Binding an acidic surface on a regulator of ribonuclease activity B domain

A surface crowded with glutamates poses a chemical problem: carboxylates are costly to strip of water, yet a binder must come close enough to reach the nonpolar groups between them. Such was this site on a regulator of ribonuclease activity B domain-containing protein from Paracoccaceae. Its helices presented Phe13 and Leu17 alongside Glu9, Lys12 and Glu20, while its strands set Val30, Tyr59 and Trp104 among further glutamates. All structures and effects described here were predicted by a model and, though likely, remain unverified.

Target sequence: MELEELKAETAKFFAQLEAEGGLPAQAVAVFRFLPEGPDADWDAFSEAAEAGGFEVSWYEAEGDEPECLEVETPPGVPSAAWIWSWEEPLILLGALHGFAAEGWGIEGV

Starting binder, 91 residues: QFRFLTFRIQIDVDVDEDGDVEIEVDVDVYDDGEVTRQSYERRLDDVDDDEVVVVFNINVNVDDEEVRLRVRVRVNDRGRYRVVVFWHPRR

Modelled complex:
């Protein structure tokens, strides 16, 4: 999916969250990443994300769940623009290290 | 644009004093004035880890569009929990 299309999809799903009335006043965004292949550099991506101020959590494969990383942003006021301001750079950073973005969510803090 | 409200998800986490965990996830799908519900439940007994992670993978089809949701619940040893609902873009 092209970045422009993904930006539109992010805005669409954020509008869904707003309409449900469940948006917290302060939130973190969490982005899930899967390796694109065996050459993905787990340590390099994690270190780069941490250097950028993100919190990284590693989840081992379990059952049908593949091994993945969760990348959590600093807190902020949730908006579509705010989500995308993190999503685009993180997609590019992940791709640099062999990772594909596989969804996002928000959590109130 | 009217179709932005195609589903609603409700997550209930109950942690009792013995450390038993019960998680319920209900997904209501709205399509042309009709509502259908999908329900998921997980119960964990005798948990001996400092933190427990439970994942539900939910696929919902509305108007030939697949929506993939991942609900990740993380419960610590103090009975507090964090929940994230991941939205996955269509492939």

The starting minibinder laid an early loop and its first strand against the target's helical residues, while its fifth and sixth strands offered arginines and nonpolar side chains to the target's strands. Each variant carried edits to the current lead, initially this design, and was compared with it.

Variant 1 changed threonine 6 to histidine, valine 84 to serine, histidine 88 to glutamate and arginine 91 to proline. Predicted affinity fell steeply, and no reliable binding arrangement emerged. Binder Val84 had covered target Val30, Gly105 and Glu107, and binder His88 had touched target Glu102. Lost nonpolar surface and added charge repulsion were both plausible causes.

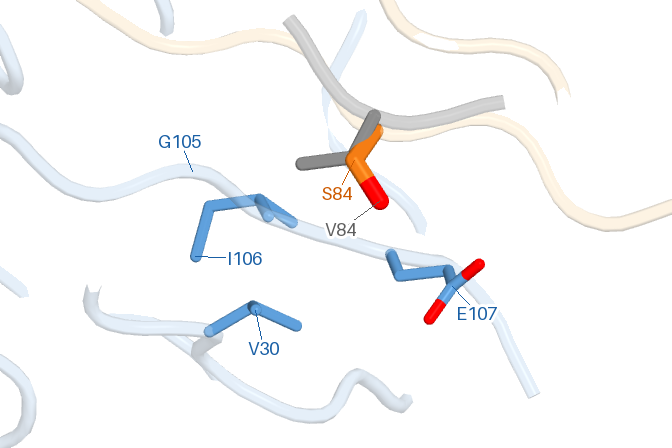
Valine 84 to serine near target Val30, Gly105 and Glu107, with the old side chain gray, the new one orange and target residues blue. The close-ups each come from a single predicted structure, whose polar contacts are dashed; some don't hold up in repeat predictions, and the text doesn't count them.

Variant 2 combined phenylalanine 7 to leucine, arginine 8 to phenylalanine, glutamate 65 to lysine and phenylalanine 86 to leucine. Predicted affinity fell sharply, and the model could not place the binder with confidence. The edits removed rings that had rested on target Gln16 and on target Val30, Arg32, Glu70 and Trp104, and reversed the charge facing target Lys12. Their effects could not be separated.

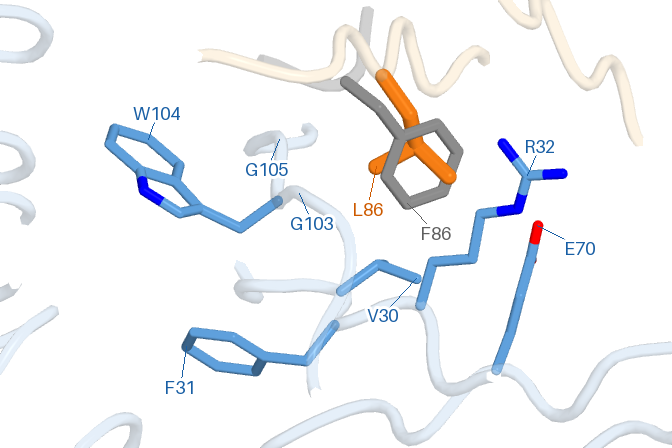
Phenylalanine 86 to leucine, with target Val30, Arg32, Glu70 and Trp104.

Variant 3 changed isoleucine 9 to valine, tryptophan 87 to tyrosine and proline 89 to leucine. Predicted affinity rose, making it the current lead. On the sixth strand, Tyr87 kept the backbone hydrogen bonding to target Trp104 and lay against target Phe13 and Leu17. Leu89 took up target Glu9 and Phe13, which the tryptophan had covered, while binder Val9 only grazed target Glu20. Together the new residues may have covered the helix's nonpolar face better.

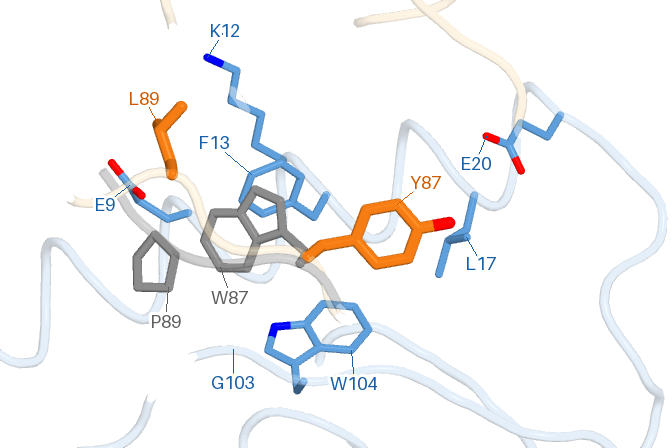
Tryptophan 87 to tyrosine and proline 89 to leucine, with target Glu9, Phe13, Leu17 and Trp104.

With tyrosine 87 to leucine, variant 4 showed a large fall in predicted affinity and no dependable bound structure. Leucine could in principle make the same backbone hydrogen bonds, so the result suggested that a broad aromatic ring was needed against target Phe13.

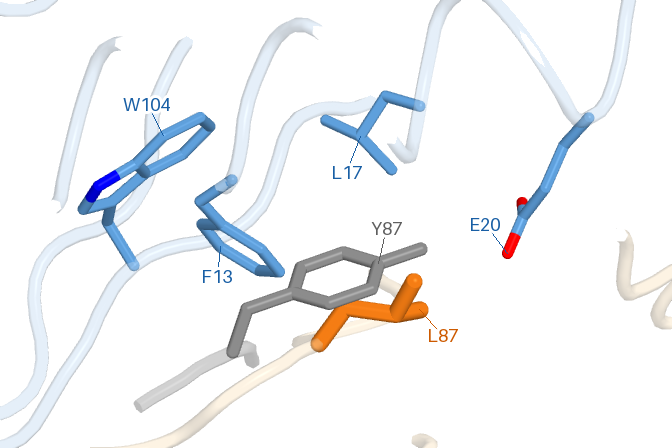
Tyrosine 87 to leucine, with target Phe13, Leu17 and Trp104.

Variant 5 changed leucine 5 to asparagine, valine 67 to isoleucine, valine 85 to isoleucine and arginine 90 to alanine. Predicted affinity fell far below the current lead's. Binder Leu5 had rested on target Ala19 and Glu20, whereas the polar asparagine found no lasting partner. The other positions changed little in their contacts, which pointed tentatively to this loop residue.

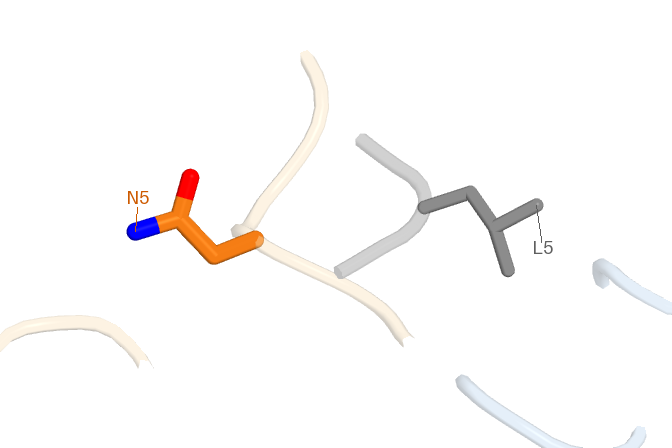
Leucine 5 to asparagine, with the old binder laid onto the new pose and no target residue near enough to draw.

In variant 6, the edits were phenylalanine 7 to asparagine, arginine 8 to leucine, valine 53 to isoleucine and arginine 70 to asparagine. Predicted affinity fell heavily, leaving the binder's placement uncertain. Binder Arg70 had sat near the like charge of target Arg32, but had also packed against it and paired with target Glu65. Any relief of repulsion was apparently outweighed by losses here or elsewhere.

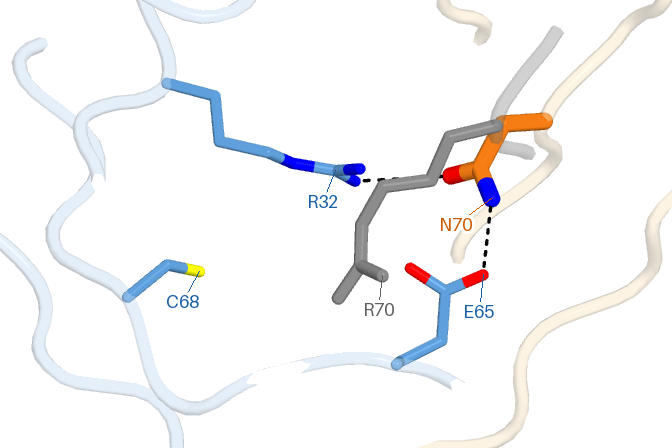
Arginine 70 to asparagine, with target Arg32 and Glu65.

Variant 7 changed threonine 6 to methionine. Predicted affinity rose, and this became the current lead. The loop kept its backbone hydrogen bond to target Gln16, trading threonine's side-chain hydrogen bond for packing against target Lys12 and Gln16. Flexible methionine probably suited the carbon stems of these polar residues. Nearby, binder Arg8 gained a hydrogen bond to the backbone of target Glu20.

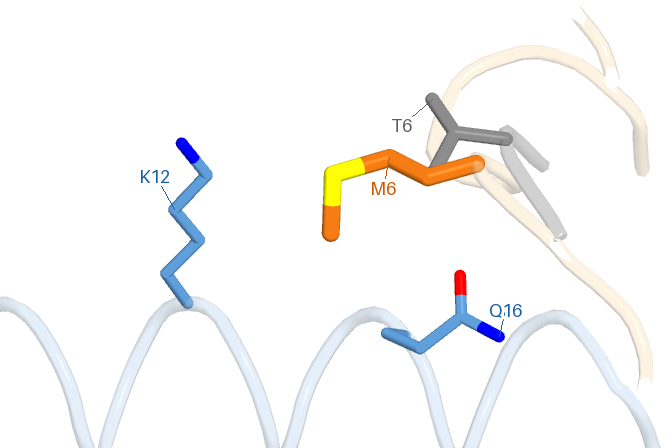
Threonine 6 to methionine, with target Lys12 and Gln16.

Variant 8 joined leucine 5 to asparagine, valine 9 to lysine, glutamate 65 to lysine and arginine 82 to methionine. A steep fall in predicted affinity followed. Binder Lys9 formed a salt bridge with target Glu20, but the loop's packing loosened, and the charge pairs with target Lys12, Glu72 and Glu107 disappeared.

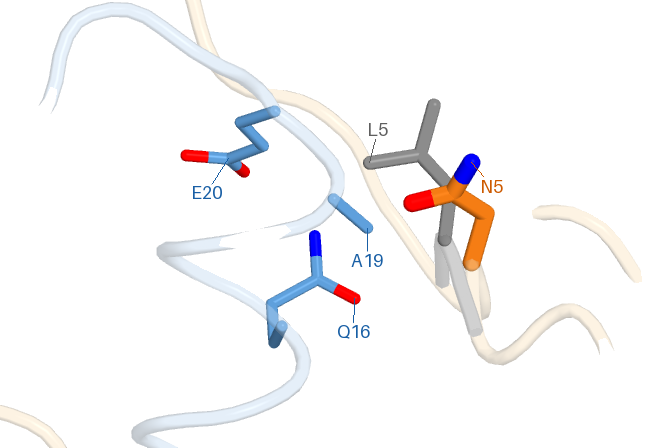
Leucine 5 to asparagine, with target Gln16, Ala19 and Glu20.

Variant 9 made the edit arginine 82 to methionine alone, and predicted affinity fell sharply. Methionine still lay against target Glu107 but could not form arginine's salt bridges to it and target Glu72, suggesting that packing could not replace charge on this acidic patch. The binder's first strand also lost its hydrogen bonding to target Glu20.

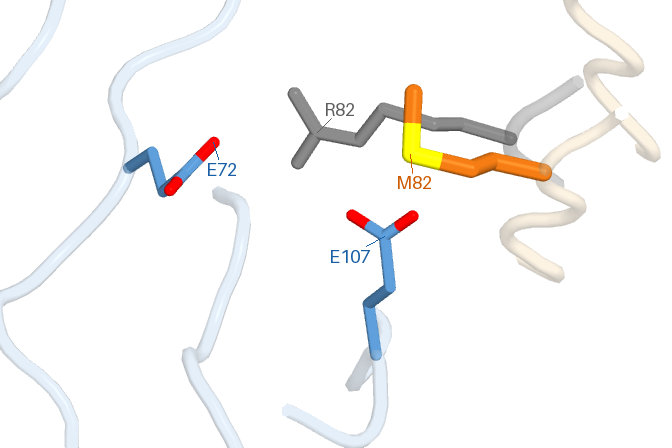
Arginine 82 to methionine, with target Glu72 and Glu107.

Leucine 44 to valine, in variant 10, left predicted affinity about the same, and the edit was not kept. Neither side chain at this third-strand position made lasting contact with the target.

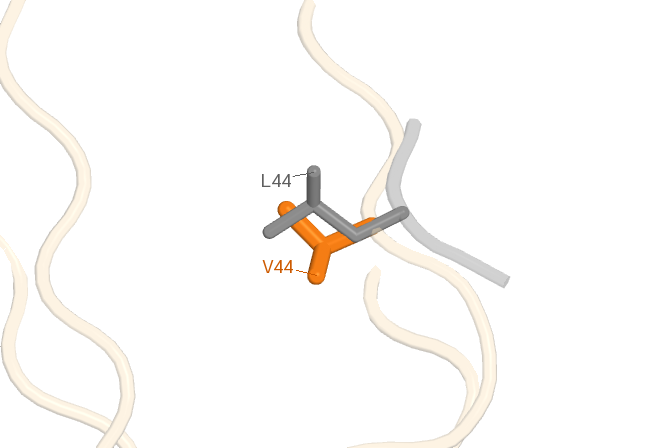
Leucine 44 to valine, with no target residue near enough to draw.

Variant 11 changed arginine 8 to lysine, asparagine 57 to lysine, valine 67 to isoleucine and valine 83 to tyrosine. Predicted affinity hardly moved, so the current lead stood. Binder Lys8 stayed against target Glu20 without arginine's hydrogen bond, and binder Lys57 exchanged a hydrogen bond to target Glu65 for a salt bridge to target Asp64. That gain may have offset losses, including binder Arg82's pairing with target Glu72.

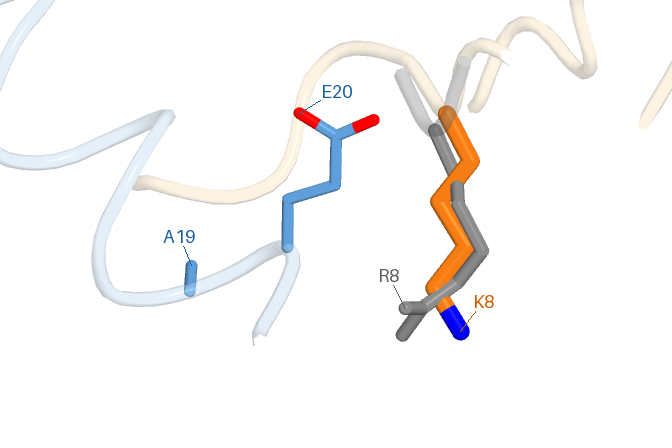
Arginine 8 to lysine, with target Ala19 and Glu20.

Variant 12 brought valine 53 to glutamine, arginine 72 to proline, leucine 89 to serine and arginine 90 to glutamate. Predicted affinity fell greatly, and the binder sat differently. The edited positions lost their hold on target Tyr59, Glu70, Glu9 and Phe13. Proline, lacking an amide hydrogen, may also have disturbed the fifth strand.

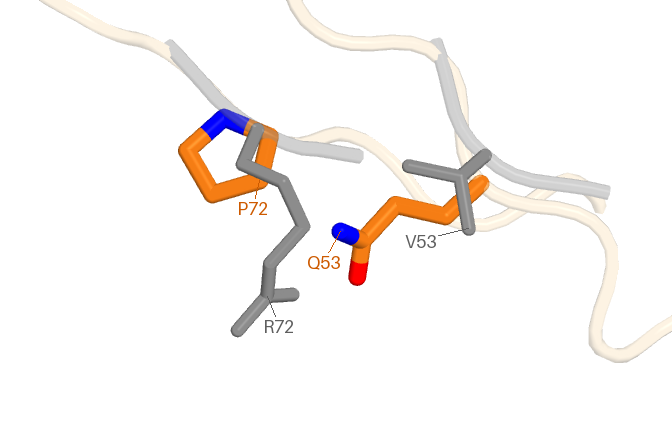
Arginine 72 to proline and valine 53 to glutamine, with the old binder laid onto the new pose and no target residue near enough to draw.

Variant 13 changed glutamine 1 to serine, leucine 5 to asparagine, methionine 6 to threonine and asparagine 57 to proline. Predicted affinity fell markedly. Binder Thr6 hydrogen-bonded to target Gln16, but the loop's packing on target Lys12, Ala19 and Glu20 was gone. The result was consistent with a need for nonpolar side chains along this helix.

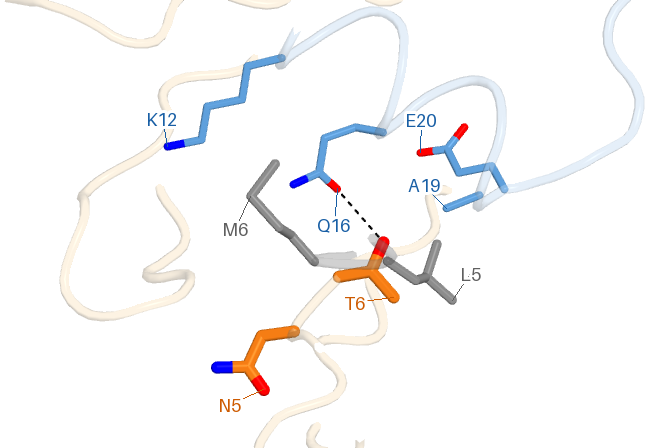
Methionine 6 to threonine and leucine 5 to asparagine, with target Lys12, Gln16, Ala19 and Glu20.

For variant 14, glutamate 65 to alanine, predicted affinity fell. Alanine could not form the fifth strand's salt bridge to target Lys12, and binder Met6 lost its packing on target Gln16. Even on an acidic target, a negative charge seemed useful opposite a lysine.

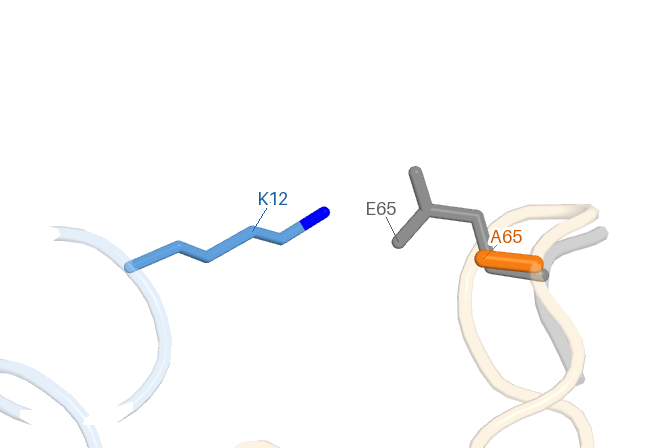
Glutamate 65 to alanine, with target Lys12.

Variant 15 changed phenylalanine 4 to valine, arginine 82 to lysine, valine 84 to isoleucine and leucine 89 to valine. Predicted affinity fell. Binder Lys82 retained the charge but formed no salt bridge, and binder Ile84 kept target Val30 and Gly105 while losing Glu107. Arginine's longer reach and broad guanidinium group may have mattered, although the edit was not tested alone.

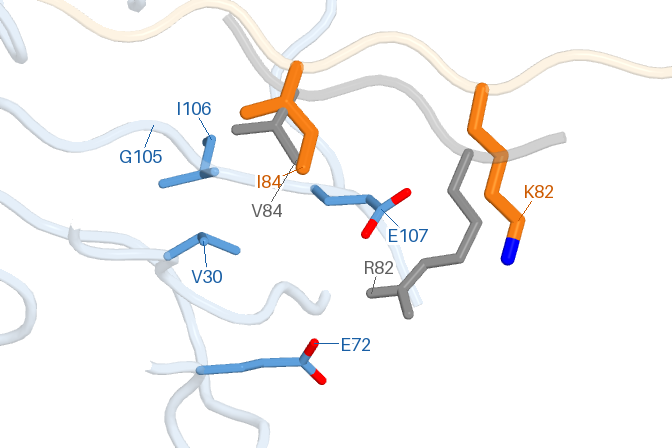
Valine 84 to isoleucine and arginine 82 to lysine, with target Val30, Glu72, Gly105 and Glu107.

Variant 16 combined valine 53 to phenylalanine, glutamate 65 to serine, tyrosine 87 to tryptophan and leucine 89 to tyrosine. Predicted affinity was essentially unchanged, and none of the edits was retained. Binder Trp87 again covered target Glu9, Phe13 and Trp104, while binder Tyr89 hydrogen-bonded to target Glu87 and, backbone to backbone, to target Glu102. These contacts perhaps compensated for the lost salt bridge to target Lys12.

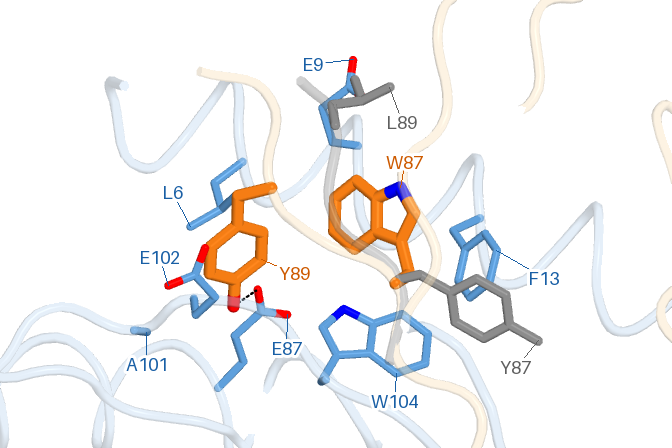
Leucine 89 to tyrosine and tyrosine 87 to tryptophan, with target Phe13, Glu87, Glu102 and Trp104.

Variant 17 changed phenylalanine 4 to tyrosine, glutamate 65 to arginine and arginine 74 to glutamine. The fall in predicted affinity was large. Binder Arg65 put a positive charge beside target Lys12, and binder Gln74 lost arginine's hydrogen bonds to target Ser57 and Tyr59. Both probably contributed.

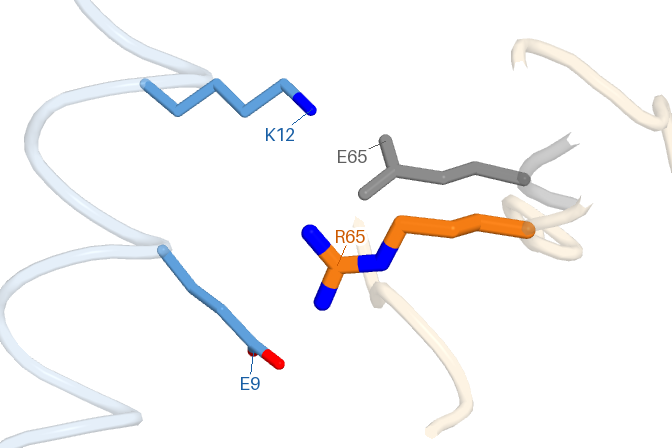
Glutamate 65 to arginine, with target Glu9 and Lys12.

With valine 9 to tryptophan, variant 18 saw predicted affinity fall steeply. The backbone hydrogen bond from this position to target Glu20 vanished, as did binder Arg8's contacts with the same residue. The bulky ring probably kept the first strand from settling against the helix.

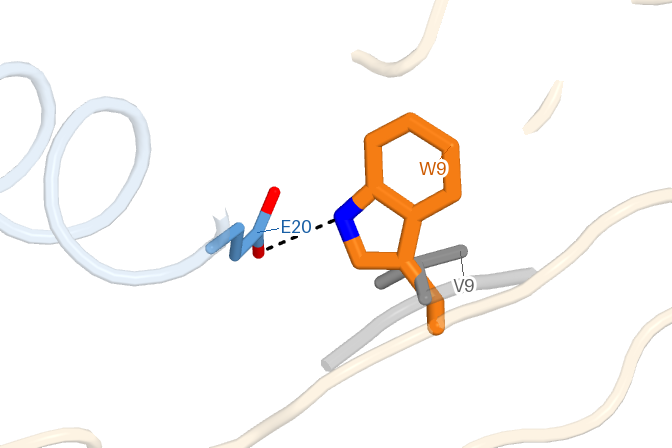
Valine 9 to tryptophan, with target Glu20.

Variant 19 changed valine 53 to arginine, asparagine 57 to valine, valine 67 to isoleucine and histidine 88 to serine. Predicted affinity rose, and it became the current lead. Binder Arg53 and Ile67 kept their predecessors' packing on target Tyr59 and Phe13, respectively, while binder Val57 and Ser88 touched the target only lightly. The contacts did not explain the gain, though added positive charge may have suited the acidic surface.

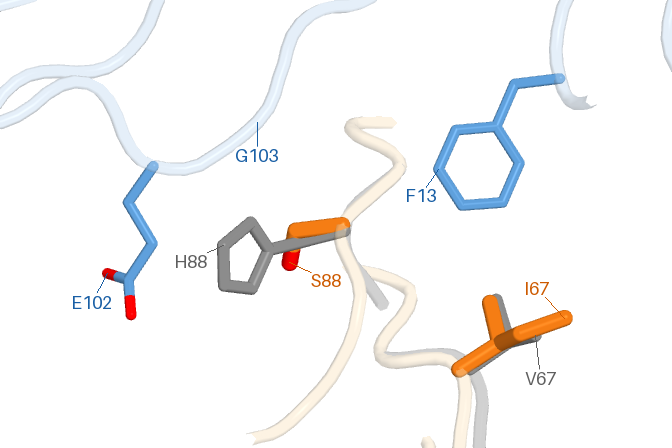
Histidine 88 to serine and valine 67 to isoleucine, with target Phe13, Glu102 and Gly103.

Variant 19, which also carried the edits of variants 3 and 7, was the best design overall. Its interface was confidently modelled, and its predicted affinity stood far above that of the start.

Final binder: QFRFLMFRVQIDVDVDEDGDVEIEVDVDVYDDGEVTRQSYERRLDDVDDDEVRVVFVINVNVDDEEIRLRVRVRVNDRGRYRVVVFYSLRR

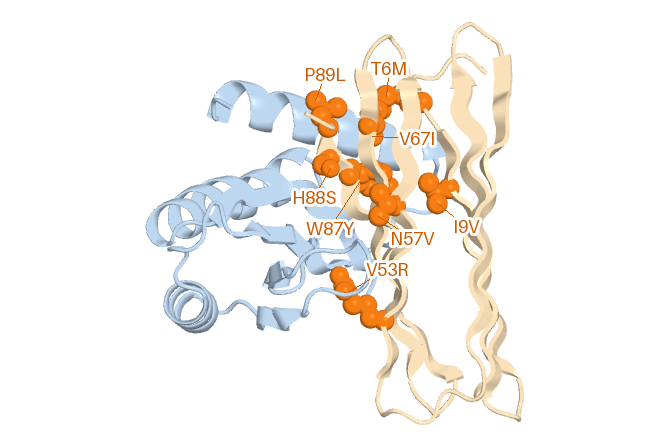
The final complex, with the target pale blue, the binder pale orange and side chains that differ from the start as orange spheres.

The predictions favored an aromatic residue at binder position 87, against target Phe13 and joined backbone to backbone with target Trp104, with Leu89 and Ile67 close by. Along the helix they favored methionine at binder position 6, a compact residue at 9 and, less certainly, leucine at 5. Binder Val84 and Phe86 covered target Val30, though neither was tested alone. Charge worked best when matched locally, with arginine at binder position 82 facing target Glu72 and Glu107, binder Arg70 and Arg72 paired with target Glu65 and Glu70, and glutamate at binder position 65 facing target Lys12. The changes to avoid, by these predictions, were leucine at 87, a bulky ring at 9, loss of arginine at 82 and, probably, a positive charge at 65 or a short polar side chain at 5.